Biochemist: The target is a transcriptional repressor from Phycisphaerae: MRNAAPAAPTSSPSDVLKRIGLRRTPVRLGVLKVLADSPQPLGVQQVLELLPEHTDTVTVYRTLNTFTTKKVVHRVRGEDRTWRYALGGSEKSSAQPHAHPHFVCETCGVVECLEASQIPPTFVRSLKVAETYEVHYPEVTLHGVCPKCHA

The starting minibinder is: QEEEEEEEEEEDEEEDEAYRRLWRAFRRMVRRMRRNGFSYRMYRRFIRELYRMARRAGLMDFFEFLRNEMEDAYREMRRRRRQ

Here is the predicted structure of the unmutated complex.
Amino acid sequence: MRNAAPAAPTSSPSDVLKRIGLRRTPVRLGVLKVLADSPQPLGVQQVLELLPEHTDTVTVYRTLNTFTTKKVVHRVRGEDRTWRYALGGSEKSSAQPHAHPHFVCETCGVVECLEASQIPPTFVRSLKVAETYEVHYPEVTLHGVCPKCHA
Amino acid sequence: QEEEEEEEEEEDEEEDEAYRRLWRAFRRMVRRMRRNGFSYRMYRRFIRELYRMARRAGLMDFFEFLRNEMEDAYREMRRRRRQ
């Protein structure tokens, strides 16, 4: 399988931080690398476990939150009701970062991005609320049993 | 150069202090649960206390994180007691 690493990021952690105007710190660089190397969204504790020993939990949490606000990272609710974080929250005024559903397996806990499916682009506009509310994006998460577990 | 980065980090540290107060309170609650074997009622009281602290500090996303961490700790302690 020659394309076994399709999630390879195009930008280095340093380039990402420069683009969003944040200074380089060991934790910021480490978090970006951990997320870039992961094929699946990770929770705060999972990120912590892949960082140097004694890395501070609050610092990691705040780092992920800042990256989410800066739209370098997006988050998905896991089956255990925790947030999972992944790179690829690319700015998408034309293709919203939340435009496709996510799937959460209730059996094994895997979280997947269902990029082949999309929330209809007119969905928010059809709800009339967009005329009075400032809607930034919709989110859709499906819960069920993944193909591996349904057997 | 590095001093300027540390000054920005100090401003982040003021916001960071509010986060750390909540984190320390959470850690104390978990430690208390581990030593005393607490009830579901105590778990709910701890969650309510964390909610109030987070609301006053404007850190409601962090409260959600702590709530999930508390639930995990509670489930772990229940498992351990059954062993």

Structural biologist: Every structure and effect discussed here comes from computational prediction rather than measurement.

Biochemist: What does E4D/D16N/E64V do?

Structural biologist: It is predicted to weaken binding greatly, and the model cannot place the binder reliably. Asp16, in the binder's first helix, forms a salt bridge with target Arg62, which neutral asparagine cannot keep. That is a plausible cause, since binder Glu4 and Glu64 have no stable contacts, but their mutations may also contribute.

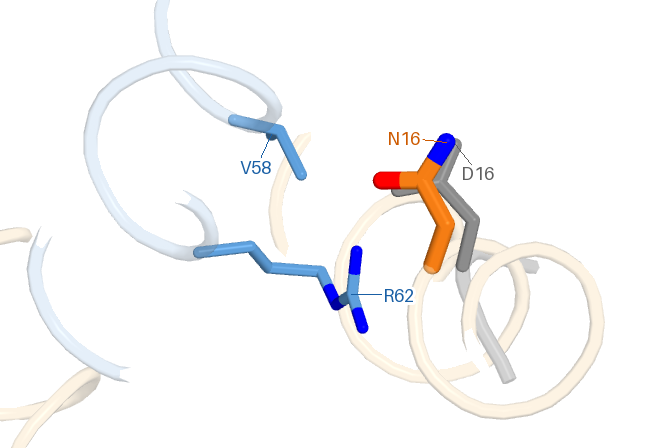
D16N beside target Val58 and Arg62, with the old side chain gray, the new one orange and the target's residues blue. Each close-up shows one of several predicted models, with close polar atoms joined by dashes; the text goes by what most predictions agree on, which may be fewer bonds.

Biochemist: And E64K alone?

Structural biologist: This mutant is predicted to bind much worse, with no dependable pose. Glu64, in the binder's third helix, has no steady partner, so lost contacts do not explain it. Reversing a charge beside an arginine-rich target surface may cause repulsion.

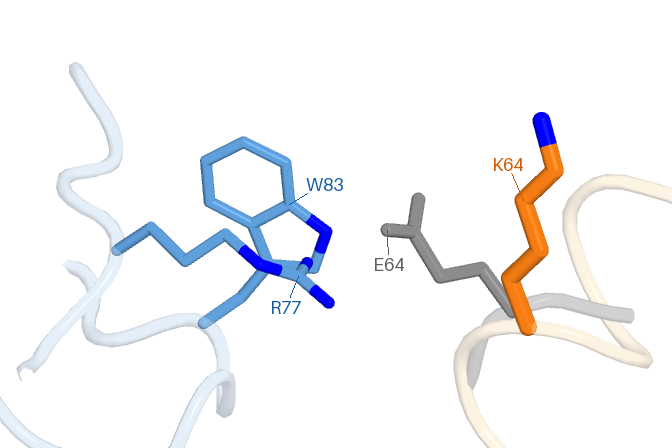
E64K with target Arg77 and Trp83.

Biochemist: How does D61L/N68D/R75K fare?

Structural biologist: It underperforms badly in silico, and its placement is uncertain. All three sit in the third helix. Binder Asp61 pairs with target Arg75 and makes a backbone hydrogen bond to target Tyr61; binder Asn68 rests against target Thr82; binder Arg75 has no stable contact. Leucine cannot keep the Asp61 salt bridge, though its share of the loss is unknown.

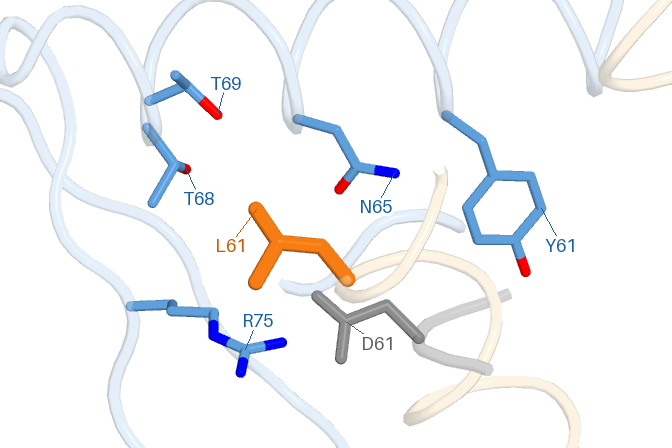
D61L with target Tyr61, Asn65 and Arg75.

Biochemist: What about F62I?

Structural biologist: It is predicted to weaken binding sharply, leaving no credible complex. Binder Phe62 lies against target Tyr61 and hydrogen-bonds to it through the backbone. Isoleucine is still hydrophobic, so the flat ring's shape probably matters. Branching close to the backbone may also suit the helix less well.

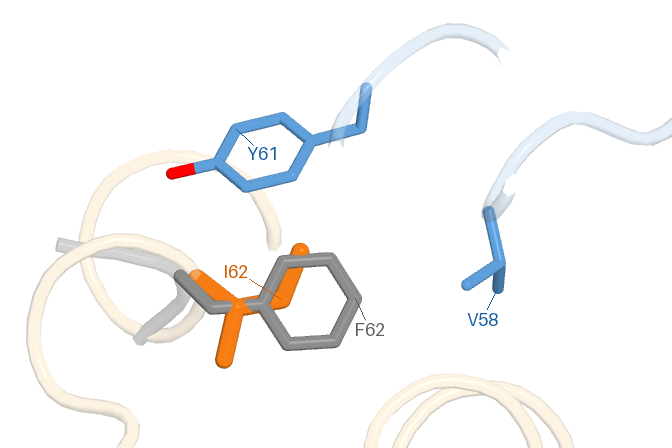
F62I, overlaid on the parent's pose, with target Val58 and Tyr61.

Biochemist: What happens with E8S/D61W?

Structural biologist: Predicted binding is far worse, again without a reliable pose. Binder Glu8, in the N-terminal loop, has no steady contact. Tryptophan at 61 replaces the acid that pairs with target Arg75 with a bulky, neutral ring. Both mutants that remove Asp61 fare poorly, suggesting it matters, although neither isolates it.

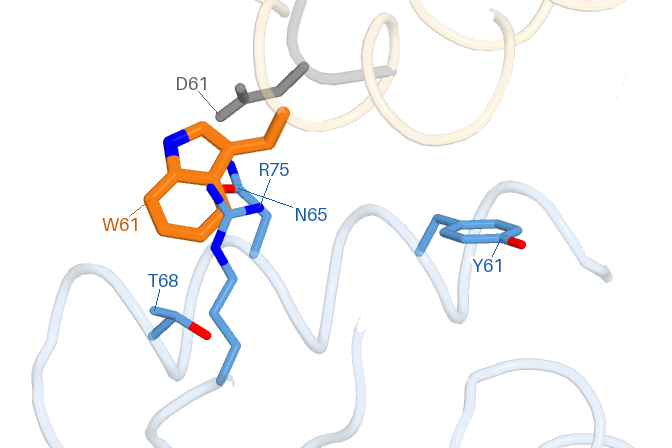
D61W with target Tyr61, Asn65 and Arg75.

Biochemist: And R20K?

Structural biologist: It is predicted to bind worse. From the first helix, binder Arg20 forms a salt bridge with target Asp56, leans on Val58 and hydrogen-bonds to Thr59. Lysine only grazes Asp56 and Val58, and binder Asn68 also loses target Thr82. Charge alone seems insufficient: arginine's longer reach and broad guanidinium group probably let it serve several partners.

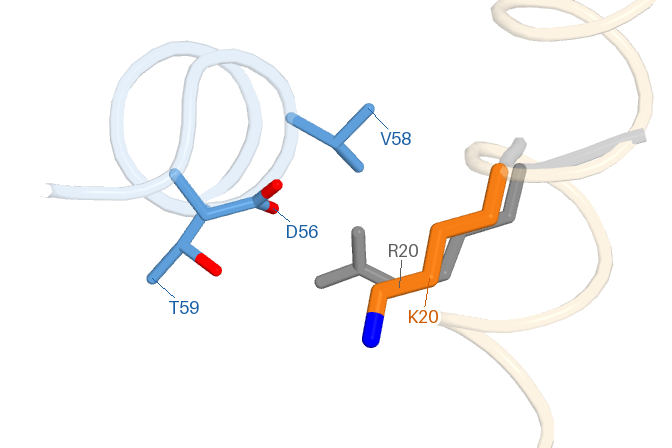
R20K with target Asp56, Val58 and Thr59.

Biochemist: How about E8K/Y19F/F62L?

Structural biologist: This mutant underperforms heavily in silico, with no trustworthy pose. Binder Tyr19 nestles against target Val58, Tyr61 and Arg62, and phenylalanine drops its hydroxyl. Leucine at 62 removes the ring that meets target Tyr61, while lysine at 8 adds positive charge to the acidic loop. The effects cannot be separated, but the result agrees with F62I.

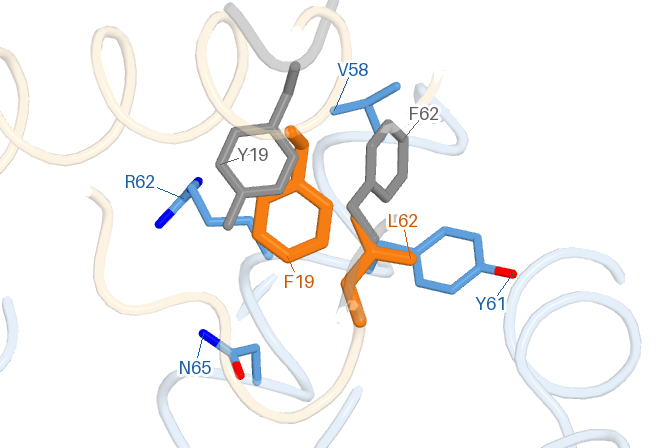
Y19F and F62L with target Val58, Tyr61 and Arg62.

Biochemist: What does E7D do?

Structural biologist: It is predicted to strengthen binding and becomes the parent. This loop residue keeps its charge and shortens by one carbon. Neither version contacts the target steadily, so the contacts leave the gain unexplained.

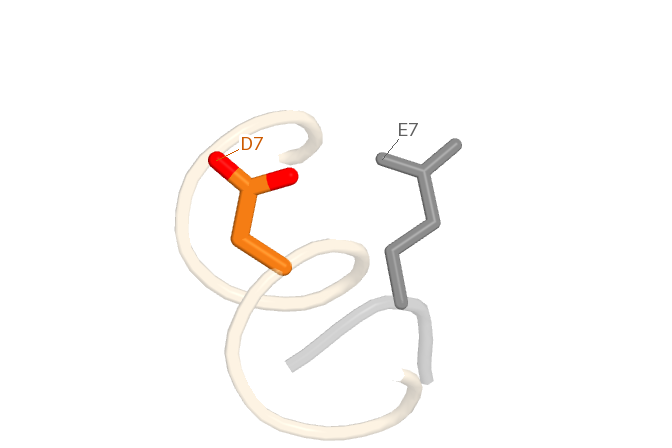
E7D, with the old binder overlaid on the new pose and no target residue close enough to draw.

Biochemist: And E15D/D16E/F62L on that parent?

Structural biologist: The combination is predicted to weaken binding severely, and no convincing pose emerges. Binder Glu15 and Asp16 both press against target Arg62 and form salt bridges with it. Swapping their lengths preserves charge but may misalign the carboxylates. However, the Phe62 ring is also gone, which could account for the loss by itself.

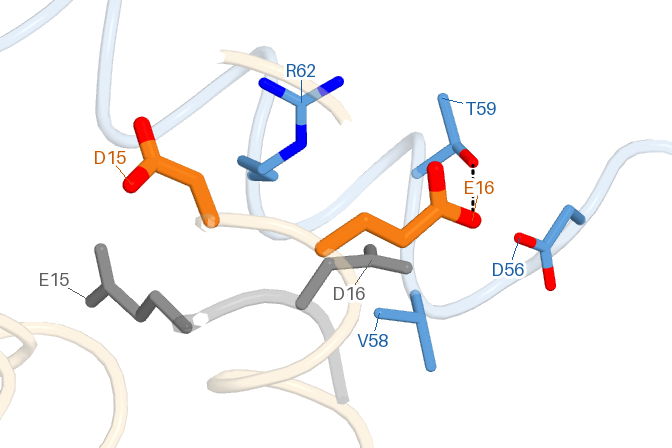
D16E and E15D with target Val58, Thr59 and Arg62.

Biochemist: How does E9F/W23R/R67K do?

Structural biologist: It is predicted to bind far worse and cannot be positioned with confidence. Trp23, in the binder's first helix, covers target Thr57 and Val58, and arginine puts a charge on that uncharged patch. Binder Glu9 and Arg67 merely brush target Arg23 and Arg81, respectively, so W23R is the likeliest cause, though it is not isolated.

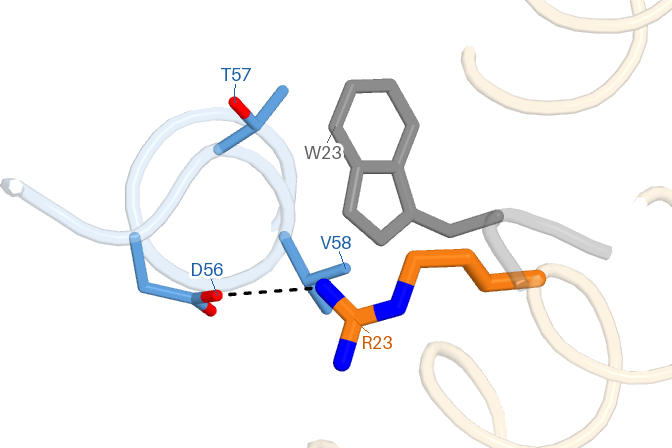
W23R with target Asp56, Thr57 and Val58.

Biochemist: What about E3D/E13L/D72L?

Structural biologist: It outperforms the parent in silico, and all three mutations carry forward. They lie in the loop, first helix and third helix, respectively, and none holds a target contact before or after. Elsewhere, binder Glu69 gains packing and a hydrogen bond with target Gln45, and binder Asp61 regains its backbone hydrogen bond to target Tyr61. Leucine favors helices, so the benefit may be indirect.

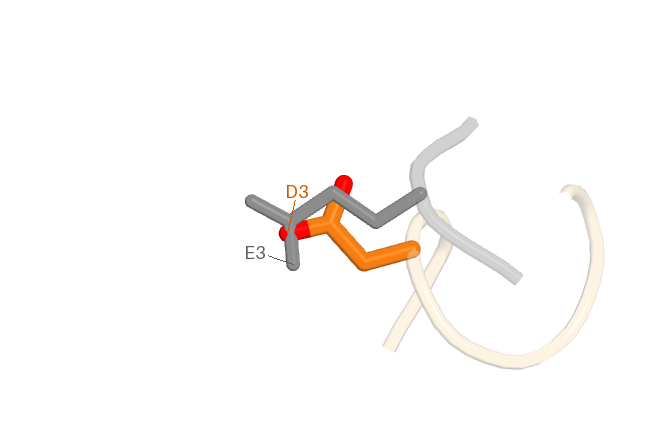
E3D, with no target residue close enough to draw.

Biochemist: And E8D/E11Q/F65A?

Structural biologist: That is predicted to weaken binding substantially. Phe65, in the binder's third helix, spans target Val44, Thr57 and Tyr61, whereas alanine reaches only Tyr61. Glutamine at 11 gives up a loop salt bridge to target Arg62, and position 8 stays peripheral. The binder shifts, its Glu15 losing target Arg62 and its Tyr19 losing target Tyr61. New contacts, including binder Trp23 against target Tyr61, apparently cannot offset the lost packing and charge pairs.

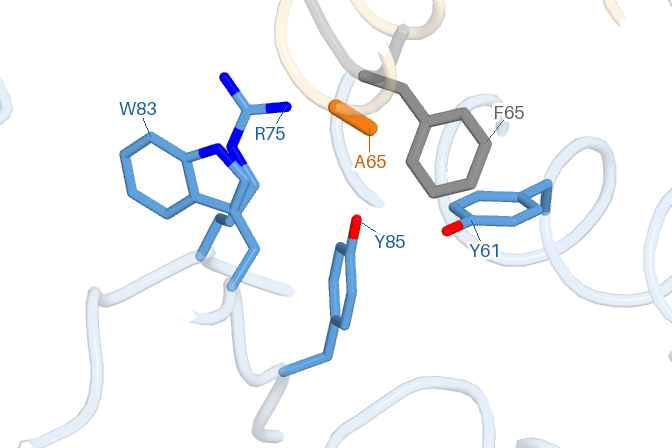
F65A, with the old binder overlaid on the new pose, beside target Tyr61, Arg75 and Trp83.

Biochemist: What does E64K/E69H give?

Structural biologist: A mutant that underperforms by a wide margin in silico. In this parent, binder Glu64 pairs with target Arg77, and lysine puts like charges together, supporting the repulsion suspected earlier. Histidine at 69 still touches target Gln45 but loses the hydrogen bond. Binder Asp61 loses its backbone bond to target Tyr61 and binder Asn68 leaves target Thr82, while the loop picks up salt bridges.

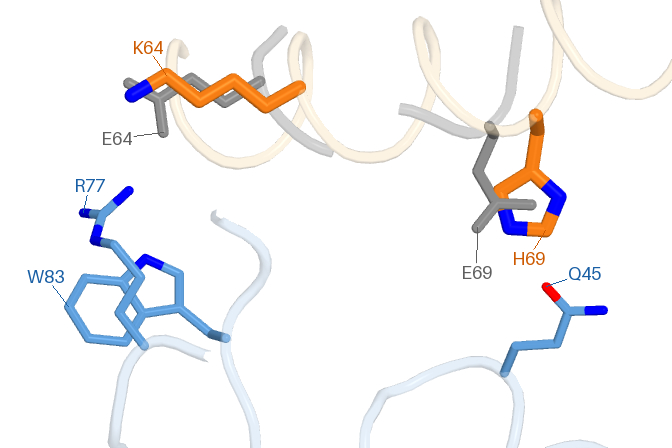
E69H and E64K with target Gln45, Arg77 and Trp83.

Biochemist: How about E10P/N68D?

Structural biologist: It is predicted to bind better and becomes the parent. Binder residue 68 trades packing against target Thr82 for a salt bridge with target Arg77. Proline at 10, previously a glutamate without steady contacts, just brushes target Arg62 and may stiffen the loop. The pose shifts: binder Glu6 pairs backbones with target Arg24, and binder Glu8 hydrogen-bonds to target Thr25 and the Val27 backbone. Meanwhile, binder Asp61 loses target Arg75 and binder Glu69 loses target Gln45. Either mutation could drive the gain.

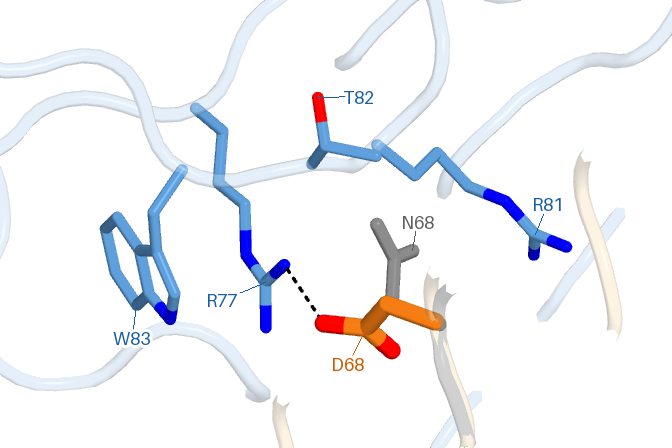
N68D, with the old binder overlaid on the new pose, beside target Arg77, Arg81 and Thr82.

Biochemist: And R80A?

Structural biologist: Predicted binding is essentially unchanged, so the parent stays. Near the end of the binder's third helix, neither arginine nor alanine engages the target.

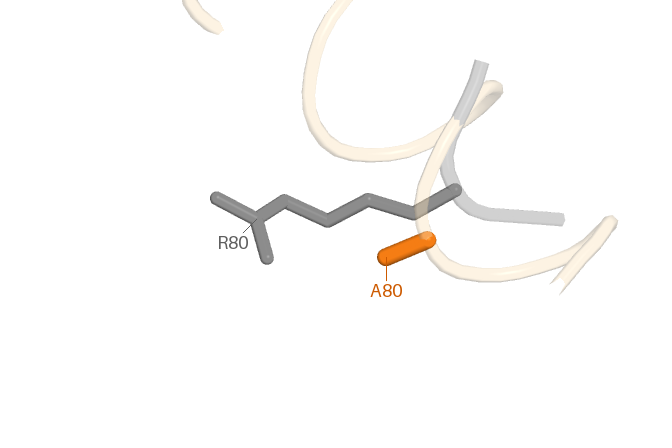
R80A, with no target residue close enough to draw.

Biochemist: What happens with E64D/R82E?

Structural biologist: It performs about the same in silico and is not kept. Binder Glu64 now bridges target Arg75 and Arg77, and the shorter aspartate holds neither. Binder position 82 makes no steady contact either way. Those bridges therefore seem dispensable, and avoiding positive charge at 64 may matter more.

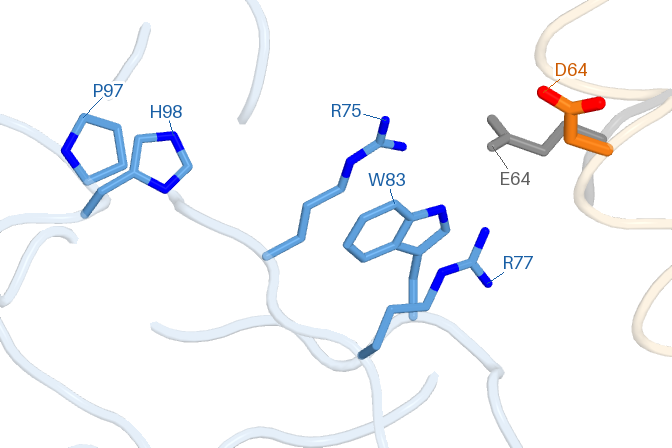
E64D with target Arg75, Arg77 and Trp83.

Biochemist: And E4Y/F62H/E71Q?

Structural biologist: It is predicted to bind much worse, with no reliable placement. Binder Glu4 and Glu71 only skim target Arg24 and Arg81, respectively, and both lose their charge. Histidine at 62 offers target Tyr61 a smaller, more polar ring. F62H is not isolated, but every replacement tried for Phe62 accompanies a large predicted loss.

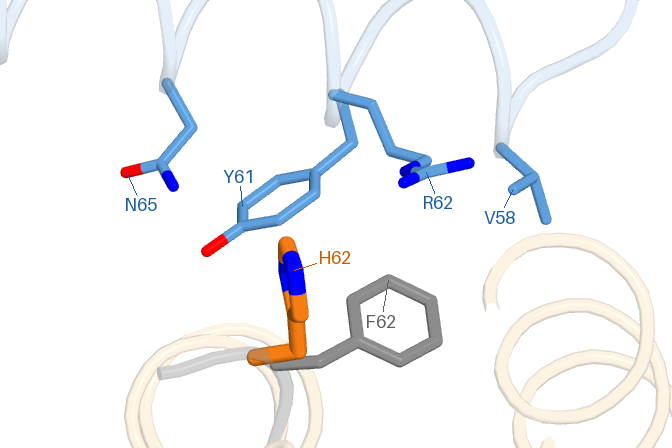
F62H, overlaid on the parent's pose, with target Val58, Tyr61 and Arg62.

Biochemist: Which design comes out best overall?

Structural biologist: The one carrying E3D/E7D/E10P/E13L/N68D/D72L, which has a confidently modelled interface and is predicted to bind far better than the start: QEDEEEDEEPEDLEEDEAYRRLWRAFRRMVRRMRRNGFSYRMYRRFIRELYRMARRAGLMDFFEFLRDEMELAYREMRRRRRQ

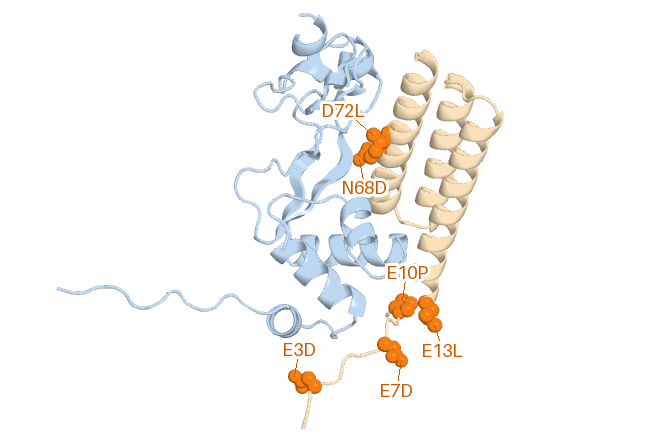
The final complex, with the target pale blue, the binder pale orange and side chains that differ from the start as orange spheres.

Biochemist: What does this target want from a binder?

Structural biologist: The predictions favor an aromatic center surrounded by acids. Binder Tyr19, Trp23, Phe62 and Phe65 cover the patch formed by target Val44, Thr57, Val58 and Tyr61. Beside them, binder position 20 prefers arginine to lysine for reaching target Asp56 and Thr59.

Binder Glu15 and Asp16 pair with target Arg62, binder Glu64 and Asp68 face target Arg75 or Arg77, and binder Asp61 hydrogen-bonds to target Tyr61 and Asn65. The acidic loop runs along target Arg23 to Leu29, with salt bridges from binder Glu6 and Glu11. Binder positions 80 and 82 appear tolerant.

The predictions argue most directly against replacing binder Phe62, shortening Arg20 to lysine or putting lysine at 64. Combined mutants also suggest avoiding a smaller or charged residue in the aromatic center, and the loss of the acids at 16 and 61.